On the target, D60 is the most distinctive residue of this binding site: an acidic side chain on a helix, which in the starting model faces two arginines and a valine of the binder. The target is a YhbY family RNA-binding protein from Erysipelothrix, and the sequence shown may be one domain of it. Every structure and every effect on binding described here was computed by a predictive model, not measured, and is best read as a reasonable guess.

Target sequence: MLSNADKKKLRSIAHEEKAIVQIGKNGITDTVLESFENALLAHNLVKINLLKSAPVTTDDVAQVLVDQFSVDVISNVGRVLIVYRYNKEGRIII

Around D60, the target offers two more acids (D30 and D67), a greasy set (I28, L33 and V64), polar Q63 and Q68, and two loops, K25 to T29 and P55 to T57. The binder is a 63-residue minibinder.

Starting design: MLEDVRRRYLRIVAEAPSPRRLYVQILILIGDVKREGDPDDPEVRQSIRDLWAAADAAVEAMQ

The two are predicted to dock like this:
């Protein structure tokens, strides 16, 4: 659904968002997934920050989140992943 | 663990090229089981617990 132009607009919006979900040495745990889902429902644009201790990459995380939550990857640069899911009642509608 | 889930898990173990890829594939299977199964079915819940235990073991092996 998202075009490259839509992704560019969302990345601009995400610049003003704080990191919402962090992934550390334990990787993607059930608690991390719960926190992510809560953030996604509340904000529909979520930033994920991987600490250096994380045993996975942003590509790994993106694969899991796309599969489990049907999100679009907006940005995957360094240790920061930004994802979006359309929600008609969400704060950010594209 | 449900027999179908066990079979899918064993295929993942056989095909994963690294502990990190194994871990990611286990997480994907957890998501699939959650989506496909009845959340009130105790065998579905047990399958998910078994898969989380396998995922935890894979993370430990990477460290």
């Amino acid at each position: 659904m998202l075009s490259n132009a839509d992704k560019k607009k969302l990345r601009s919006i995400a610049h003003e968002e704080k990191a919402i979900v962090q992934i550390g040495k334990n990787g993607i745990t059930d608690t991390v997934l719960e926190s992510f889902e809560n953030a996604l429902l509340a904000h529909n644009l979520v930033k994920i920050n991987l600490l250096k201790s994380a045993p996975v990459t942003t590509d790994d995380v993106a694969q899991v989140l796309v599969d489990q939550f049907s999100v679009d990857v907006i940005s995957n640069v360094g240790r920061v992943l930004i994802v979006y899911r359309y929600n008609k009642e969400g704060r950010i509608i594209i | 663990m449900l027999e179908d889930v066990r079979r899918r898990y064993l295929r993942i173990v056989a095909e994963a090229p690294s502990p990190r890829r194994l871990y990611v594939q286990i997480l994907i299977l957890i998501g699939d089981v959650k989506r496909e199964g009845d959340p009130d079915d105790p065998e579905v819940r047990q399958s998910i617990r078994d898969l989380w235990a396998a995922a935890d073991a894979a993370v430990e092996a990477m460290q």

In the starting model, binder helix 2 did most of the work. R20 and R21 formed salt bridges with D60, K34 formed one with D30, Y23 bonded to the backbone of I28, and L27 and I28 packed against the target helices. From helix 3, W52 packed on T29, D30 and L33, while Q63 at the chain's end bonded to the backbone of K25. This design was the first template.

## Trial 1: R35E

R35, near the end of binder helix 2, was swapped for glutamate. The variant came out far behind the template in the prediction, and the template was kept. The arginine had only grazed target D67, and the glutamate variant gave no reliable pose from which to read contacts. A likely reason is charge: the swap put an acid where the nearest target residue is also an acid.

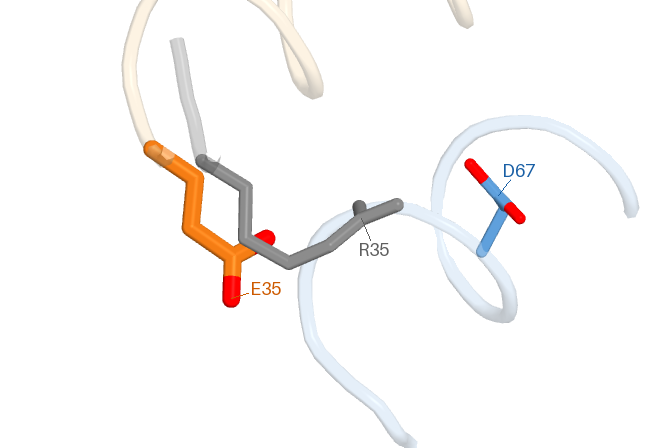
R35E, with the old side chain in gray, the new one in orange and target residue D67 in blue. Here and below, any dashes link polar atoms that lie close in one sampled model; the text goes by what most predictions agree on, which may be fewer bonds.

## Trial 2: Y23E

This swap replaced Y23, in binder helix 2, with glutamate. The predicted effect was strongly negative, so the template did not change. Y23 had bonded to the backbone of target I28 and packed on V56; with glutamate, the model settled on no dependable pose. Glutamate has no aromatic ring to lay against V56, which probably accounts for part of the loss.

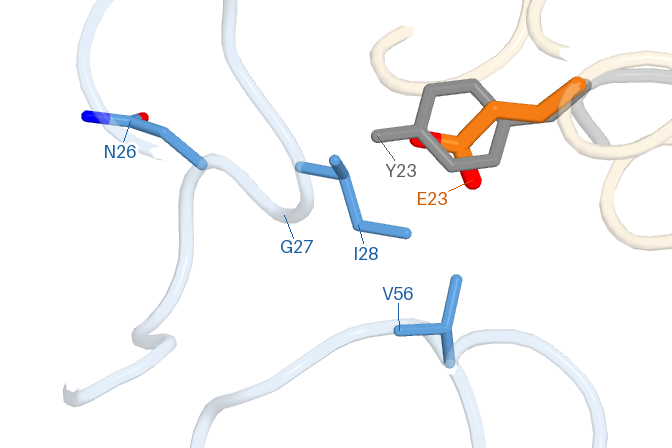
Y23E, laid onto the earlier design's pose, near target residues N26, G27, I28 and V56.

## Trial 3: D56N

On binder helix 3, D56 became asparagine, a swap that removes a negative charge but hardly changes size. It ranked better than the template and became the new one. Neither side chain held a steady contact with the target, so the contacts do not explain the gain.

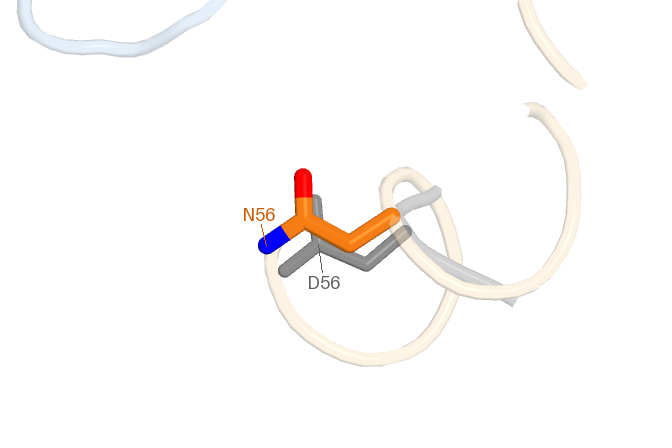
D56N on binder helix 3, with no target residue close enough to be drawn.

## Trial 4: K34R

K34, in binder helix 2, was swapped for arginine, keeping the positive charge. The variant ranked far worse and was dropped. On paper the contact improved: the lysine had no steady partner in this template, whereas the arginine formed a salt bridge with target D30. Elsewhere, binder Q63 lost its bond to the backbone of K25. That loss may have contributed, but it hardly seems enough to explain so large a drop.

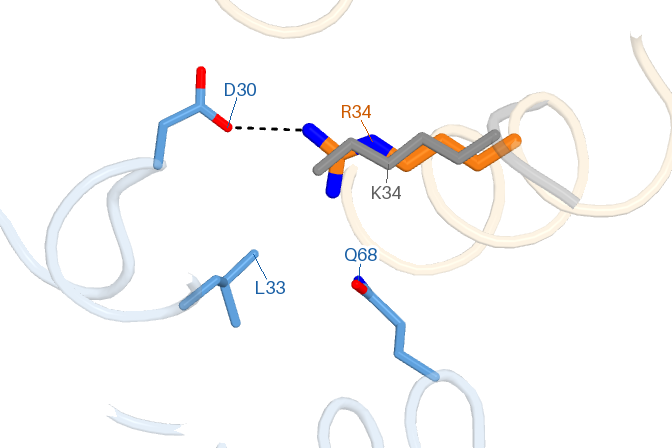
K34R near target residues D30, L33 and Q68.

## Trial 5: R20K and R21L

Two neighbors in binder helix 2 changed together, R20 to lysine and R21 to leucine. The pair came out behind in the prediction, leaving the template in place. K20 still packed on target D60 and kept the salt bridge. L21 held nothing steady, where R21 had paired with D60 and bonded to Q63. The likelier cost is therefore at position 21, since leucine can form neither contact, though this trial alone could not separate the two swaps.

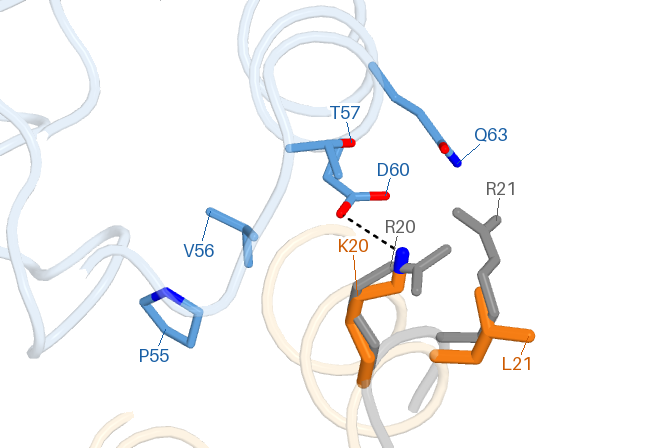
R20K and R21L near target residues P55, V56, T57, D60 and Q63.

## Trial 6: L2A

L2, in the loop at the start of the binder, was cut back to alanine. The predicted effect was positive, and A2 was carried forward into the template. Neither residue had a steady contact with the target. Whatever helped is not visible at the interface.

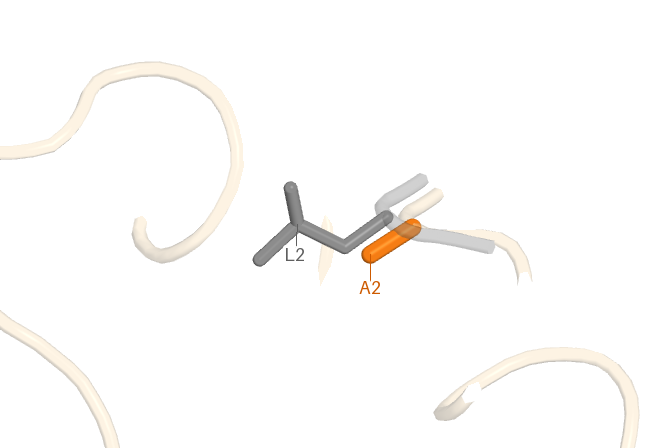
L2A at the start of the binder, with no target residue close enough to be drawn.

## Trial 7: V59A

V59, on binder helix 3, was shortened to alanine. This ranked far worse than the template, which stayed as it was. The valine had packed on target N26; the alanine variant produced no trustworthy pose. Alanine's smaller side chain probably left too little to fill that spot.

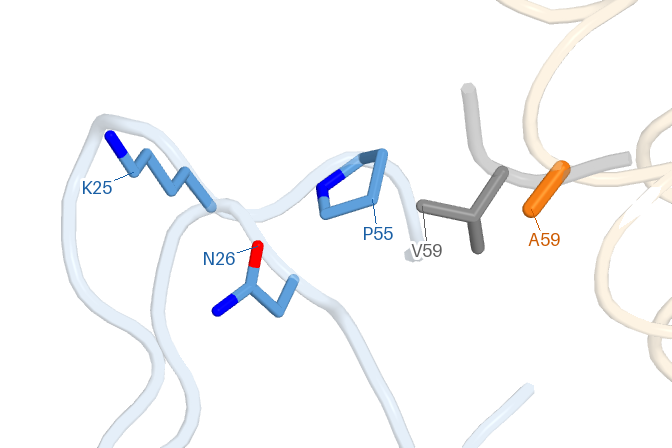
V59A near target residues K25, N26 and P55.

## Trial 8: A14R and D32R

Two arginines went in together, one replacing A14 in binder helix 1 and the other D32 in helix 2. The double swap came out ahead in the prediction and became the template. Position 14 touched nothing steady before or after. D32 had sat close to target D67, acid against acid, and R32 ended that clash without yet forming a steady contact of its own. Relief of repulsion is a plausible reason, but the two swaps were not tested apart.

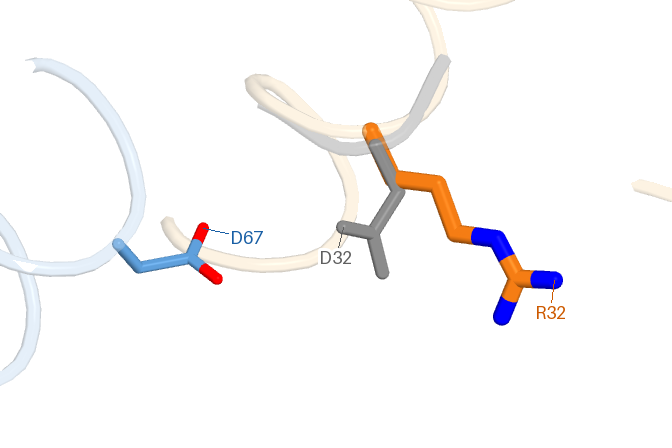
D32R near target residue D67.

## Trial 9: V59Y

At position 59 on binder helix 3, valine was now swapped for the much larger tyrosine. It ranked worse, and V59 remained in the template. The tyrosine kept the packing on target N26, added P55 and bonded to the backbone of K25. I28 also gained packing on V64, and R32 gained a salt bridge with D67. Against all this, Q63 lost its bond to the backbone of K25. The contacts, mostly gains, do not account for the result.

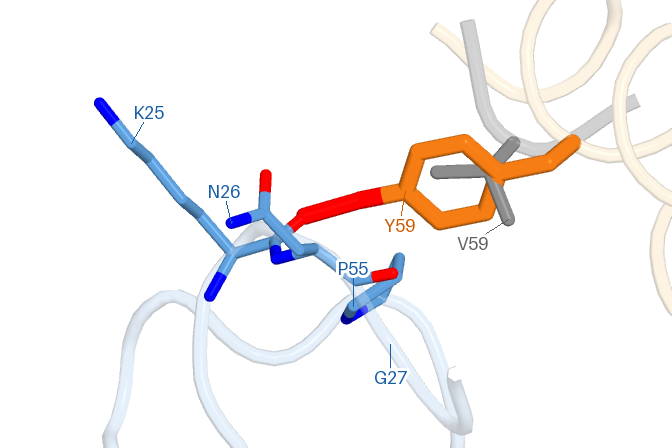
V59Y near target residues K25, N26, G27 and P55.

## Trial 10: R21I

R21 in binder helix 2 was swapped alone, for isoleucine. The prediction placed the variant behind the template, which was retained. The salt bridge with target D60 and the bond to Q63 both disappeared, and I21 found no steady contact in their place. As with leucine, an uncharged, greasy side chain could not answer the acid, which probably explains the loss.

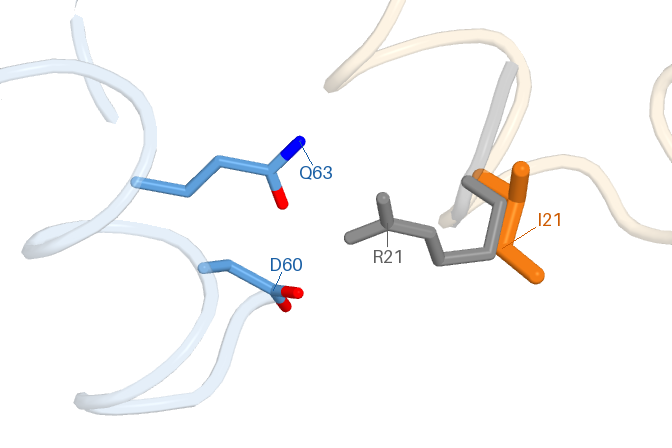
R21I near target residues D60 and Q63.

## Trial 11: L27N and M62E

L27 in binder helix 2 became asparagine, and M62 near the end of helix 3 became glutamate. Together they ranked far worse, and neither was kept. L27 had packed on target I28 and V64, with its own backbone bonded to Q68; M62 had only brushed P55. No reliable pose came back. Putting a polar side chain into the greasy spot at 27 is the likelier fault, but the trial does not isolate it.

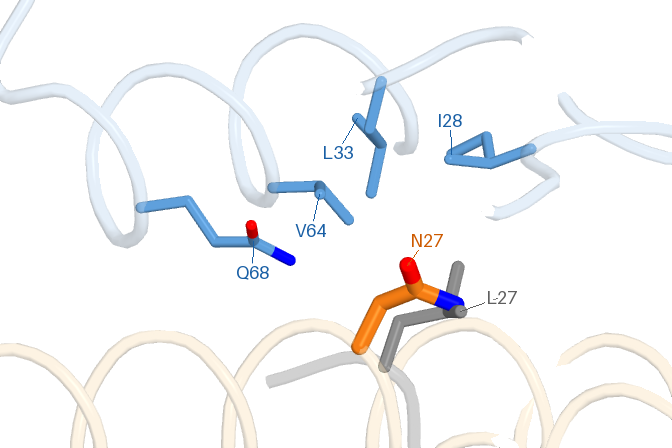
L27N near target residues I28, L33, V64 and Q68.

## Trial 12: R35Y, V59A and Q63S

Three swaps came at once: R35 to tyrosine in binder helix 2, V59 to alanine in helix 3, and Q63 to serine at the chain's end. The predicted effect was negative and large, so the template stood. In that template, R35 had a salt bridge with target D67 and a bond to its backbone, V59 packed on N26, and Q63 bonded to the backbone of K25. None of the replacements held a steady contact. Gains by I28 on V64 and R32 on D67 evidently did not compensate. Blame cannot be divided among the three.

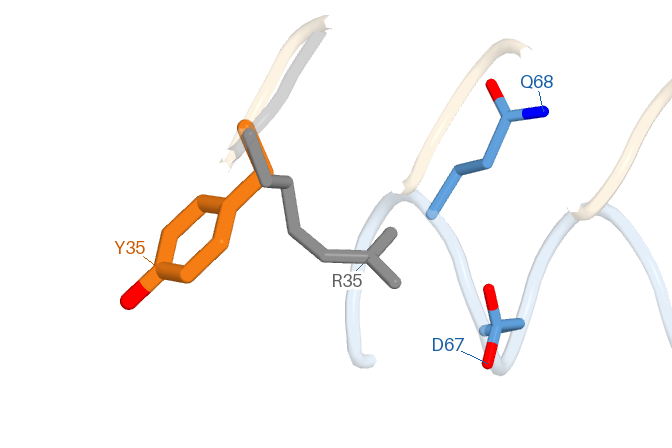
R35Y near target residues D67 and Q68.

## Trial 13: Q25H, R35K and A58L

Another triple swap changed Q25 to histidine and R35 to lysine, both in binder helix 2, and A58 to leucine in helix 3. It ranked better and became the template. K35 gave up the salt bridge with target D67 but bonded to the backbone of D67 and Q68 and packed on Q68. H25 only grazed Q63, as Q25 had, and position 58 touched nothing steady. I28 now packed on V64 as well, and R32 paired with D67. These added contacts may explain the gain, though no single swap can claim it.

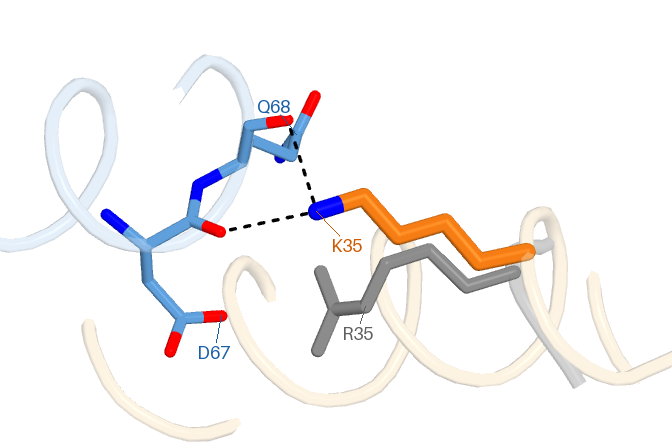
R35K near target residues D67 and Q68.

## Trial 14: R20A, G31V and V59H

R20 and G31 in binder helix 2 became alanine and valine, and V59 in helix 3 became histidine. The variant came out far behind, and the template was kept. A20 lost the salt bridge with target D60, and H59 only skimmed P55 instead of packing on N26. V31 did pack on T29, D30 and L33, but the whole binder had adopted a different pose. That shift makes it unsafe to assign the loss to any one swap.

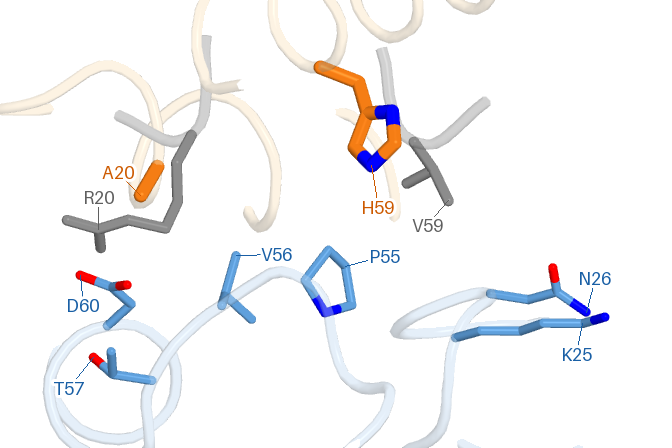
R20A and V59H near target residues K25, N26, P55, V56, T57 and D60.

## Trial 15: G31A

G31 in binder helix 2 was swapped for alanine on its own. It ranked level with the template, which was not replaced. A31 packed on target Q68, which the glycine had only grazed, and K34 regained a salt bridge with D30. In exchange, K35 lost its bonds to the backbone of D67 and Q68, and I28 lost its packing on V64. Gains and losses seem to have roughly cancelled.

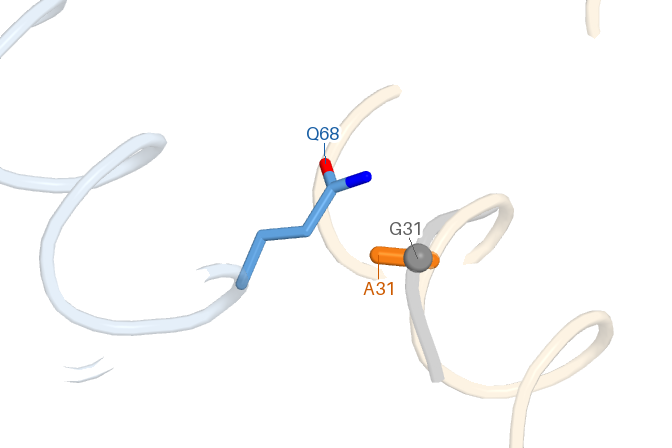
G31A near target residue Q68.

## Trial 16: I28E

I28, in the middle of binder helix 2, was swapped for glutamate. The variant ranked worse, and I28 stayed. E28 bonded to target Q63 and still packed on Q63 and D67, but it lost V64 and brought a negative charge close to D67. K35 also lost its contacts with D67 and Q68, while V24 gained packing on Q63 and K34 a salt bridge with D30. Repulsion between the two acids is a likely part of the cost.

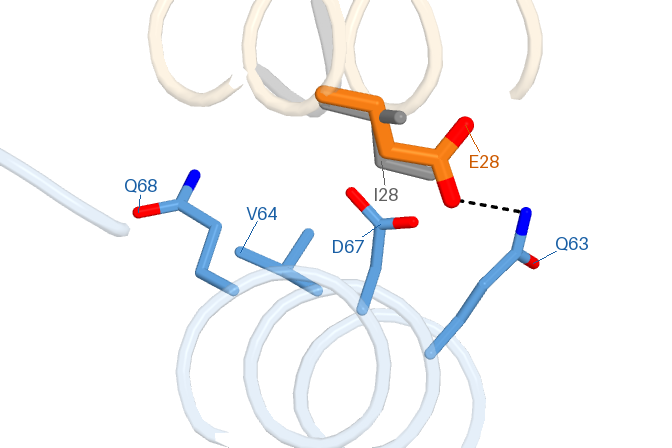
I28E near target residues Q63, V64, D67 and Q68.

## The final design

The template from trial 13 was the best overall, and it ranked far better than the starting design. It carries D56N, L2A, A14R, D32R, Q25H, R35K and A58L.

Final design: MAEDVRRRYLRIVREAPSPRRLYVHILILIGRVKKEGDPDDPEVRQSIRDLWAAANALVEAMQ

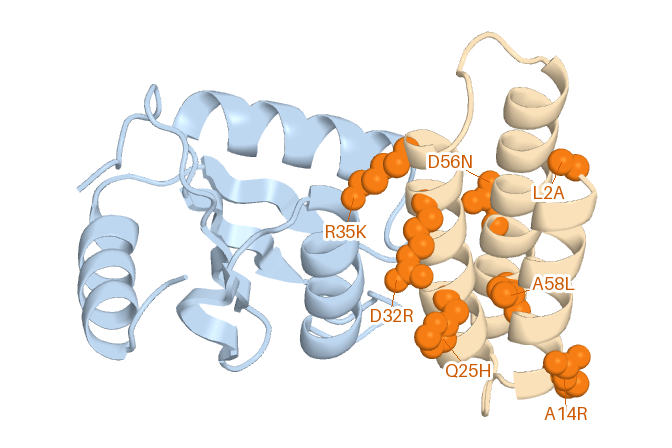
The whole final complex, with the target in pale blue, the binder in pale orange and the side chains that differ from the start as orange spheres.

## What this target wants from a binder

The predictions favor a binder helix that meets the target's acids with positive charge and its greasy patch with greasy side chains. Position 21 has the clearest case for arginine, facing D60 and Q63: isoleucine alone ranked worse, as did leucine alongside R20K. At 20, lysine kept the contact with D60, but its own effect was never isolated.

Near D67, position 35 suits a basic side chain. Glutamate there ranked far worse, while lysine was part of a winning trio. Arginine at 32 is also favored, though it arrived together with A14R. At 34, lysine is preferred to arginine, for reasons the contacts leave unclear, so positive charges are not freely interchangeable.

Position 28 wants a greasy side chain against V64, and 27 probably does too, although its only test included a second swap. Position 23 favors tyrosine over glutamate. Position 59 favors valine: alanine and tyrosine each ranked worse alone. W52 packs on T29, D30 and L33 in the final model, but it was never varied, so its importance remains an assumption.

The main thing to avoid is an acid facing D67 or replacing the tyrosine at 23. Added contacts are not a sure guide either, since K34R and V59Y both gained some and still ranked worse. Finally, D56N and L2A ranked better without touching the target, so positions away from the interface also deserve testing.